# Ranking minibinder variants against FliS

A lone tryptophan sits near the end of FliS, a flagellar export chaperone from Bacillaceae. Together with phenylalanines and a tyrosine, it gives this target a largely helical binding site that mixes aromatic rings with aliphatic and polar side chains.

Target sequence: MDIHEASRLYKQNSLLLLSPNKLLLKLLEEAIKALREAKKAMIENDISEKNKQIQVSQQLILELIPLINTSIDNGEQIIIVIDYVNRKLIEINMKNDITMLNGIESFLLDFRAAWNENKV

Starting minibinder, 71 residues: MKKVSVEEALEIAKEIEKQLGFGKPSGIAIIAMILLEEEDIEKFLKEYFKDKKTEEEIEEIVESAKKGLSQ

Folding the sequences together gives this model.
């Protein structure tokens, strides 16, 4: 039990040391990584791993919302897109929709690039 | 669950462009696919790009969006 608590505290502390913009970029990177693992699991027909990785990506994407709220004065419209990405991931998971999964991945890559160019 | 209208999607896309510089056709098409039902995507793209692209360019954007982004 101490080993699990130590791992959690290390992970939490590492994330807290990042600036808000760097934290947002890191969350996007980890969400993209999880979507790529989900795509791999879809191709391999590993349903358990697919579900796990899509859920990880959804959790990370939802963590973007408070960071967007504090980083942009009029971020409500961006947050709507983030919320719909999460809803779309639910649909992607149910349908094994690799085409739309690739679309979501492309959006997150473009969003990360845009954030890095315009807000960092 | 309430559907996003084409008007609402236009407002969202314009704000994202304003805040993040997010205006290239592939990115705008993905936003449409995230927010809108398939039948509304063409109307959205035509309206968003009507004063930014030629009709021929807009038709190419619409066709590319209909065929999907993974192709």
């Amino acid at each position: 039990m101490d080993i699990h608590e130590a791992s959690r505290l290390y992970k939490q502390n590492s994330l807290l040391l990042l600036s808000p913009n760097k934290l947002l970029l890191k969350l996007l990177e980890e969400a993209i990584k999880a979507l790529r693992e989900a795509k791999k699991a879809m191709i391999e027909n590993d349903i358990s791993e697919k579900n796990k990785q899509i859920q990880v990506s959804q959790q990370l994407i939802l963590e973007l919302i408070p960071l967007i709220n504090t980083s942009i004065d009029n971020g409500e419209q961006i947050i709507i897109v983030i919320d719909y990405v999460n809803r779309k991931l639910i649909e992607i998971n149910m349908k094994n929709d690799i085409t739309m999964l690739n679309g979501i991945e492309s959006f997150l890559l473009d969003f990360r690039a845009a954030w890095n160019e315009n807000k960092v | 669950m309430k559907k996003v209208s084409v008007e609402e999607a236009l407002e969202i896309a314009k704000e994202i462009e304003k805040q993040l510089g997010f205006g290239k056709p592939s990115g705008i098409a993905i936003i449409a696919m995230i927010l809108l039902e398939e039948e509304d995507i063409e109307k959205f793209l035509k309206e968003y790009f009507k004063d930014k692209k030629t009709e021929e360019e807009i038709e190419e954007i619409v066709e590319s969006a209909k065929k999907g982004l993974s192709q």

All structures and binding effects here are computed, and none has been tested by experiment. Each round mutates the template, meaning the best binder so far, and is judged against it. In the text, residues numbered up to 71 belong to the binder, and higher numbers belong to FliS.

## Round 1: Leu20Ile

Leu20, in helix 1, rests against the target's Ile78, Phe111, Trp115 and Lys119, and its backbone hydrogen-bonds to Asn118. If we swap in isoleucine, does the binder hold on any differently?

Yes, it is predicted to hold on better, and this variant becomes the template. Ile20 trades Ile78 for Ala114, so its branching may suit this hydrophobic patch. Elsewhere, among other shifts, Ser26 gains a hydrogen bond to Asp110, Gln19 loses one to Lys119, and Val4 eases off Tyr84.

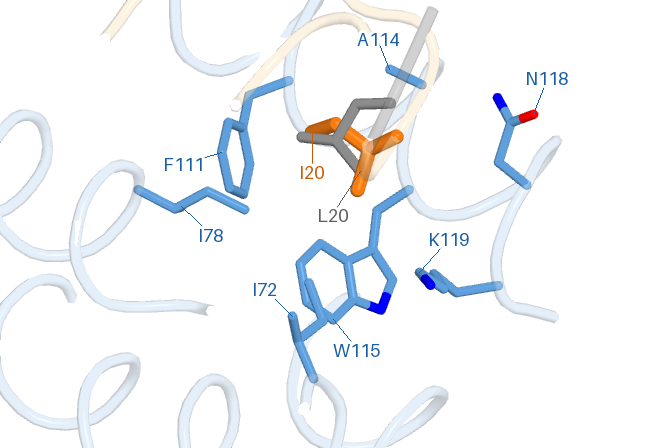
Leu20Ile, with the old side chain gray, the new one orange, and target residues including Phe111, Ala114 and Trp115 blue. Each close-up shows one of several predicted models, with close polar atoms joined by dashes; a bond that most other predictions lack is treated as absent in the text.

## Round 2: Glu15Asp and Phe22Leu

Glu15, in helix 1, hydrogen-bonds to the target's Asn74 and touches Gln77. Loop residue Phe22 lies against Phe107, Asp110, Phe111 and Ala114. Are these mutations likely to make the binder stickier?

No, it is predicted to be far less sticky, and no reliable bound arrangement emerges. Shorter reach or lost aromatic packing could be responsible, but this pair cannot separate them.

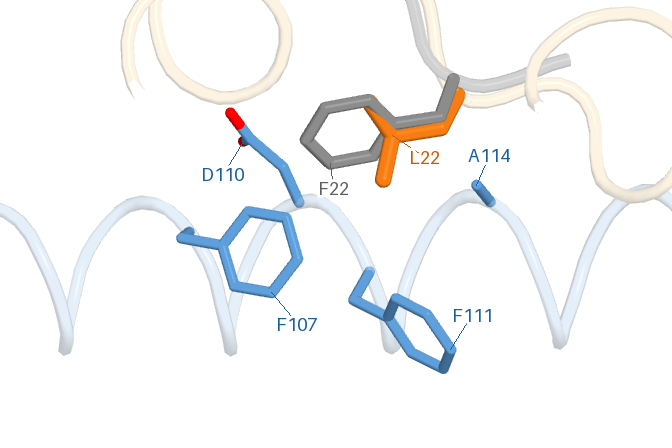
Phe22Leu beside the target's Phe107, Asp110, Phe111 and Ala114.

## Round 3: Met1Ile and Phe22Arg

Met1, in the opening loop, touches the target's Tyr84 and Arg87, while Phe22 meets the patch around Phe107 and Phe111. Is this pair harmful or helpful?

Very harmful, by prediction, and the binder's placement becomes uncertain. A charged arginine plausibly suits those rings poorly, though Met1Ile may contribute.

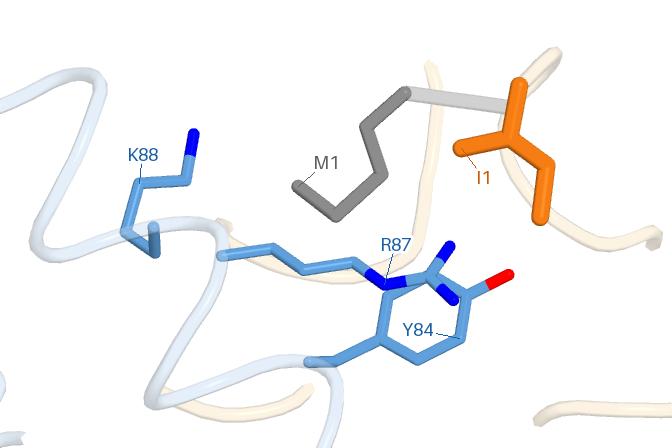
Met1Ile, laid onto the template's pose, near the target's Tyr84, Arg87 and Lys88.

## Round 4: Lys2Tyr and Ile20Trp

The backbone of loop residue Lys2 hydrogen-bonds to the target's Tyr84, and Ile20 nestles against Phe111, Ala114, Trp115 and Lys119. With both mutations, would the complex be more or less stable?

Much less stable, as computed, with no trustworthy contacts to inspect. Tryptophan may be too bulky for isoleucine's place, but neither mutation is tested alone.

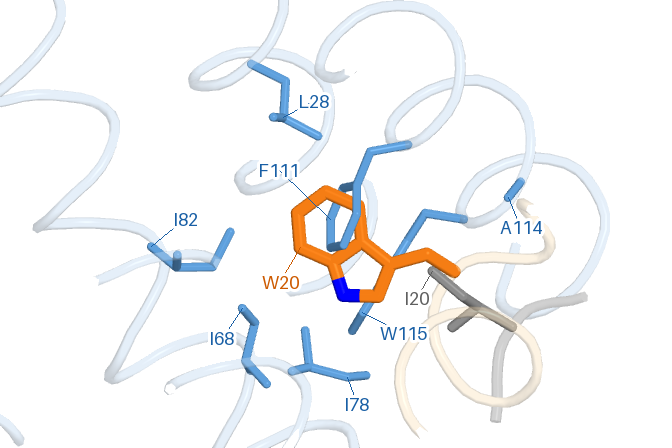
Ile20Trp, laid onto the template's pose, among the target's Ile78, Phe111 and Trp115.

## Round 5: Gln19His

Gln19, in helix 1, leans on the target's Ile72 and Ile78. If we swap in histidine, does the binder's hold change?

Yes, its predicted hold is far weaker, and its position is unresolved. A rigid ring may be unable to follow this surface as flexible glutamine does.

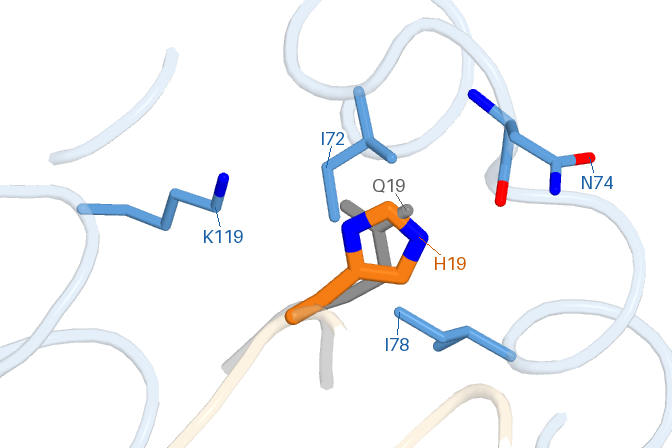
Gln19His, laid onto the template's pose, near the target's Ile72, Asn74 and Ile78.

## Round 6: Ile12Val

Ile12, in helix 1, contacts the target's Gln77 and Ile80. Is valine likely to make the binder stickier?

No, it is expected to be less sticky, and the modeled complex is uncertain. Valine keeps the branching but has one carbon fewer, so it may fall short of the target helix.

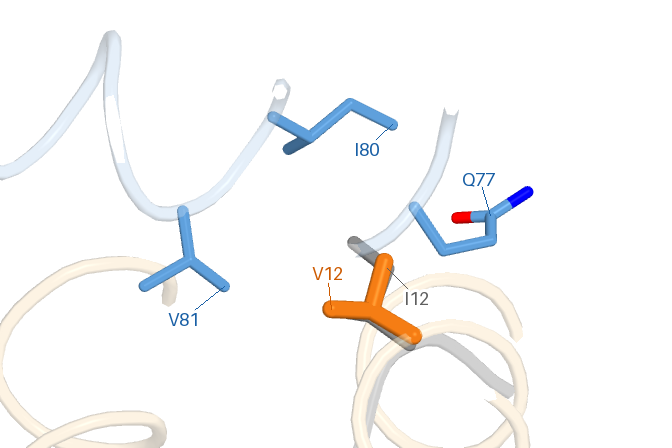
Ile12Val opposite the target's Gln77, Ile80 and Val81.

## Round 7: Gly27Val and Ile34Gln

In helix 2, Gly27 just grazes the target's Phe107 and Asp110, while Ile34 sits against Tyr84 and Lys88. Are these mutations harmful or helpful?

Severely harmful, the prediction suggests, and it offers no dependable pose. Valine could crowd a close approach, or glutamine could weaken hydrophobic packing. Their shares are unknown.

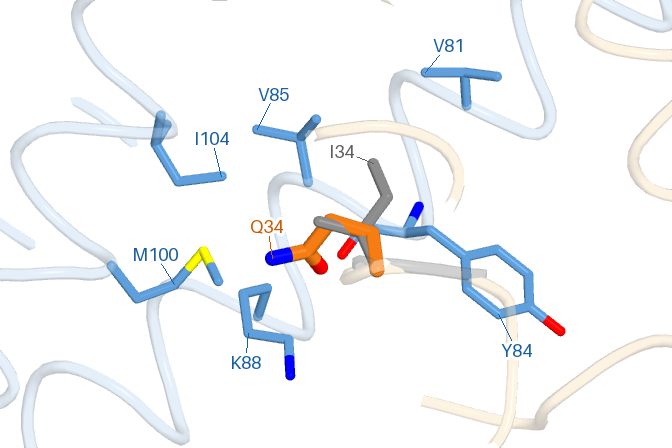
Ile34Gln, laid onto the template's pose, near the target's Tyr84, Val85 and Lys88.

## Round 8: Ser26Ile

Ser26, in helix 2, hydrogen-bonds to the target's Asp110. If isoleucine went in, would the complex be more or less stable?

Far less stable, by prediction, with the binder no longer clearly placed. Isoleucine has no hydroxyl, so it probably forfeits the bond while setting a greasy group beside a charge.

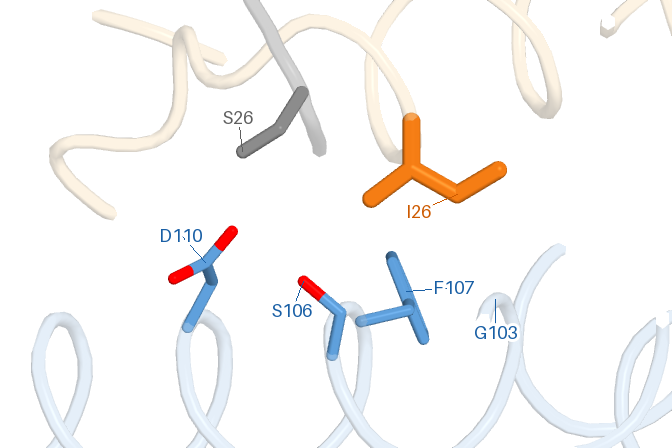
Ser26Ile beside the target's Ser106, Phe107 and Asp110.

## Round 9: Ile20Pro

Ile20 combines packing around the target's Phe111 and Trp115 with a backbone hydrogen bond to Asn118. If we swap in proline, does the binder hold on differently?

Yes, it is predicted to lose much of its hold. The new contacts cannot be trusted, but proline lacks a backbone amide hydrogen and may distort the end of helix 1.

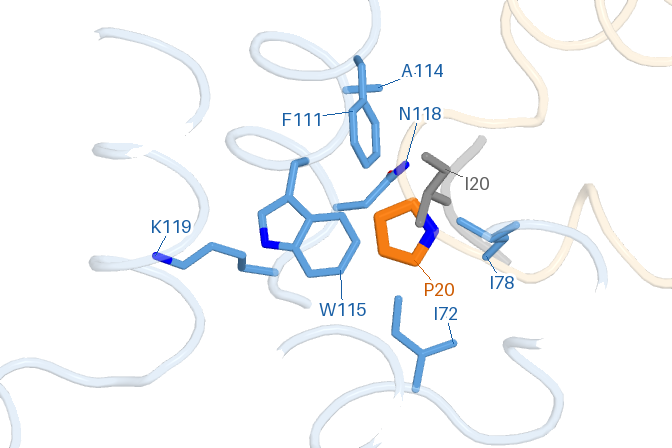
Ile20Pro with the target's Phe111, Trp115 and Asn118.

## Round 10: Glu15Asp

Glu15 reaches the target's Asn74 and Gln77. Is aspartate, on its own, likely to make the binder stickier?

No, it is computed to be less sticky, with an unsettled pose. The charge is unchanged, so length seems to matter. The drop is smaller than in round 2, suggesting that Phe22Leu adds harm there.

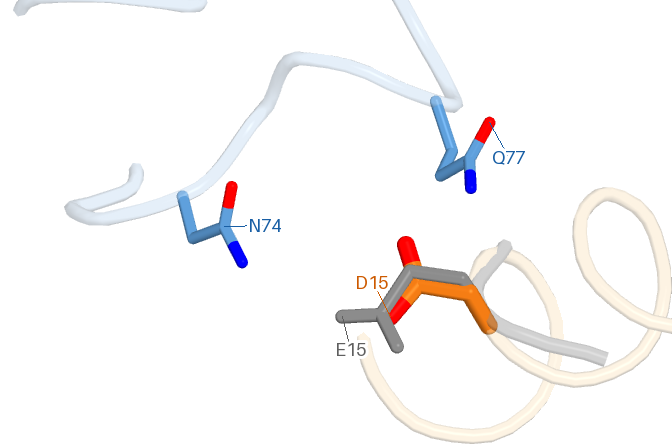
Glu15Asp facing the target's Asn74 and Gln77.

## Round 11: Ile20Ser

Ile20 covers the target's Phe111, Ala114 and Trp115. Is serine harmful or helpful here?

Very harmful, according to the prediction, which finds no convincing fit. A small polar side chain probably leaves this hydrophobic patch poorly filled.

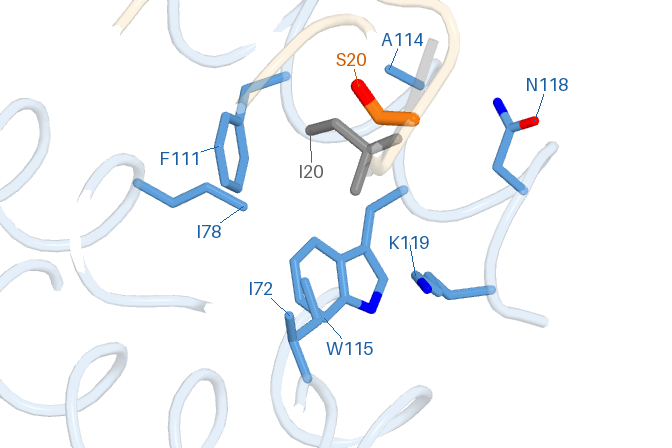
Ile20Ser, laid onto the template's pose, by the target's Phe111, Ala114 and Trp115.

## Round 12: Glu15Leu and Ile20Thr

Glu15 hydrogen-bonds to the target's Asn74, and Ile20 lies against the Trp115 patch. With both mutations, would the complex be more or less stable?

Much less stable, as modeled, and its geometry is unclear. Leucine's side chain cannot hydrogen-bond, and threonine is smaller and more polar than isoleucine. Either could matter.

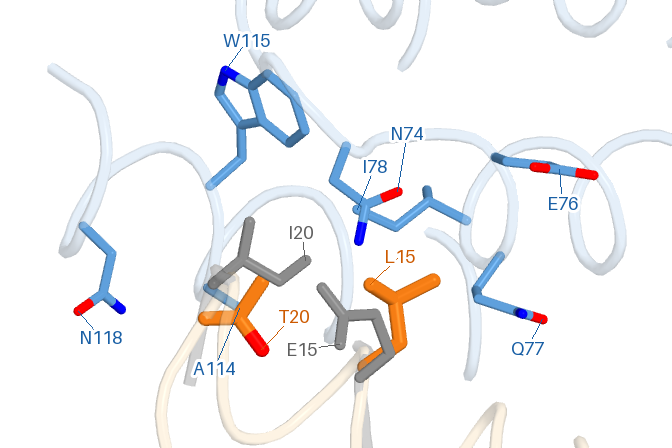
Ile20Thr and Glu15Leu, laid onto the template's pose, with the target's Asn74, Gln77 and Trp115.

## Round 13: Glu15Met

Glu15 both rests on the target's Gln77 and bonds to Asn74. If we swap in methionine, does the binder hold on any differently?

Yes, its predicted hold weakens. Met15 still touches Gln77 but loses the Asn74 bond, while Gln19 leaves Ile78 and hydrogen-bonds to the backbone of Asp73. Taken with round 10, this suggests that position 15 needs both reach and a polar tip.

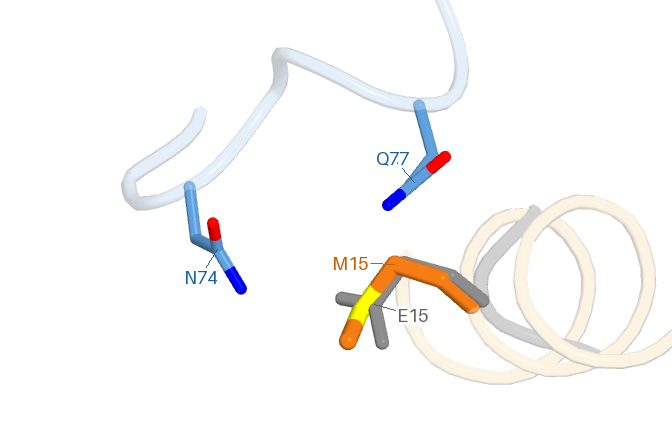
Glu15Met beside the target's Asn74 and Gln77.

## Round 14: Val4Leu

Val4, in the opening loop, only brushes the target's Tyr84. Is leucine likely to make the binder stickier?

Yes, it is predicted to be far stickier, and Val4Leu joins Leu20Ile in the template. Leu4 now settles against Tyr84. Its extra length probably closes a gap and buries more of the ring.

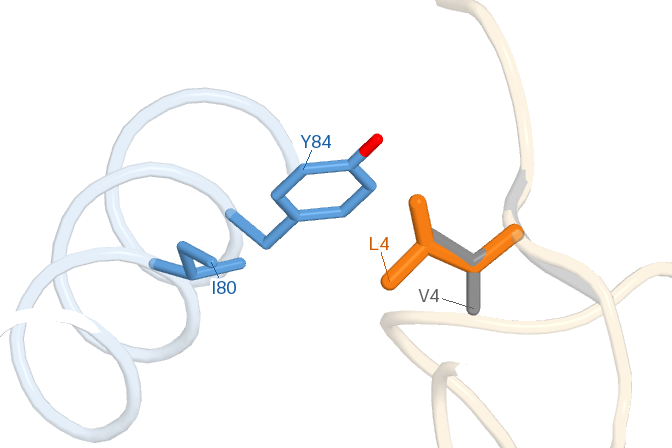
Val4Leu with the target's Ile80 and Tyr84.

## Round 15: Ile16Leu and Ile20Pro

In helix 1, Ile16 contacts the target's Ile78 and Val81, and Ile20 occupies the Trp115 patch. Is this pair harmful or helpful?

Strongly harmful, as computed, leaving no credible pose. Proline alone is very costly in round 9 and could account for this, so the effect of Ile16Leu remains unknown.

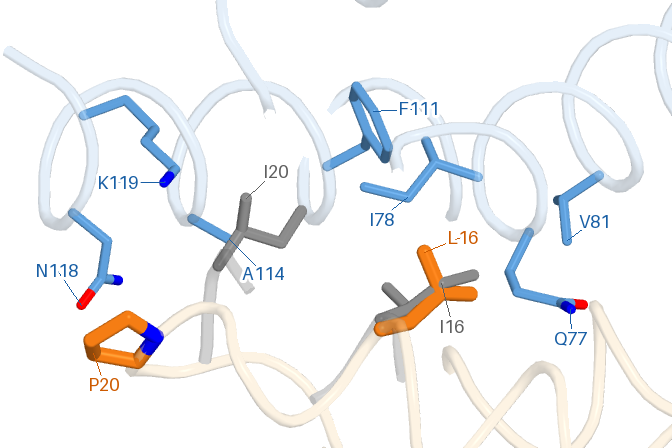
Ile20Pro and Ile16Leu, laid onto the template's pose, near the target's Ile78, Val81 and Phe111.

## Round 16: Met33Lys and Gly68Tyr

Met33, in helix 2, meets the target's Met100, and loop residue Gly68 skims Thr99. If both mutations went in, would the complex be more or less stable?

Far less stable, by prediction, with the binder's placement in doubt. Lysine may bring charge into a nonpolar contact, or tyrosine may strain the loop. Neither effect is isolated.

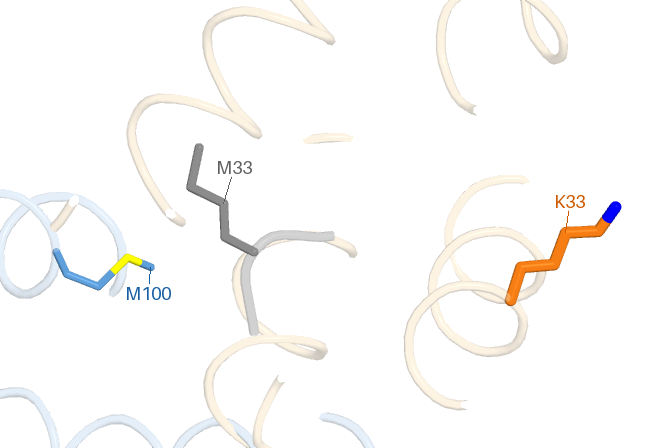
Met33Lys, laid onto the template's pose, beside the target's Met100.

## Round 17: Ile30Gly and Ile31Leu

In helix 2, Ile30 touches the target's Met100, Gly103 and Phe107, and Ile31 also meets Phe107. If we swap in both mutations, does the binder hold on differently?

Yes, it is predicted to hold on better, and both enter the template. Gly30 makes only faint contact, while Leu31 keeps Phe107 and adds Val81. Lys24 now touches Asp110, and the backbone of Gly27 hydrogen-bonds to it. Ile16 shifts from Val81 to Phe111, Ile12 loses Ile80, and Lys3 is no longer near the like-charged Lys88. Less bulk may let helix 2 reseat, but the credit belongs to the pair.

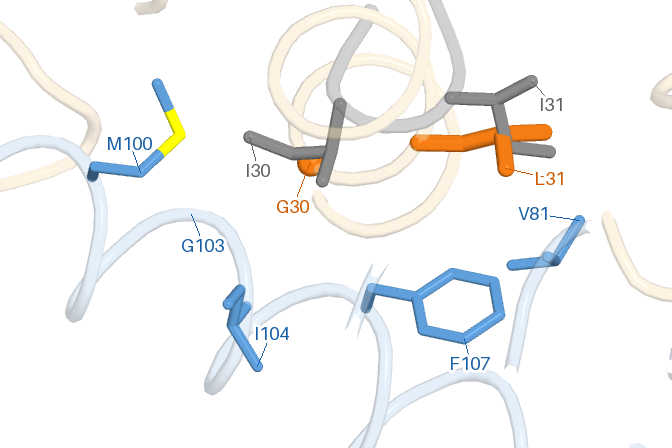
Ile30Gly and Ile31Leu with the target's Val81, Gly103 and Phe107.

## What FliS wants from a binder

The best design carries Val4Leu, Leu20Ile, Ile30Gly and Ile31Leu. It ranks far above the start in predicted binding, and its interface is modeled with confidence.

Final sequence: MKKLSVEEALEIAKEIEKQIGFGKPSGIAGLAMILLEEEDIEKFLKEYFKDKKTEEEIEEIVESAKKGLSQ

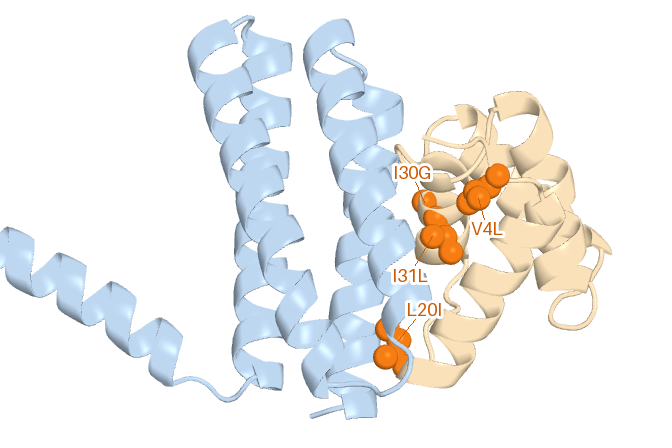
The final complex, with FliS pale blue, the binder pale orange, and side chains that differ from the start as orange spheres.

The predictions favor closely fitted hydrophobic side chains on the target's aromatic rings. The clearest cases are leucine at binder position 4 against Tyr84 and isoleucine at 20 against Phe111 and Trp115. Phenylalanine at 22 appears preferable to leuc­ine beside Phe107, and isoleucine at 12 outranks valine. In helix 2, Gly30 and Leu31 are favored together. Met33, Ile34 and Leu35 extend the nonpolar face, although none is tested alone.

Around this core, the predictions favor polar side chains of suitable reach: glutamate at 15 for the target's Asn74, glutamine at 19 beside Ile72, and serine at 26 for Asp110.

They disfavor proline or serine at 20, histidine at 19, isoleucine at 26, and a shorter or nonpolar side chain at 15. Tryptophan at 20 and charged or polar replacements on the hydrophobic face also look risky, though the evidence at 22, 33 and 34, like that for tryptophan, comes only from paired mutations.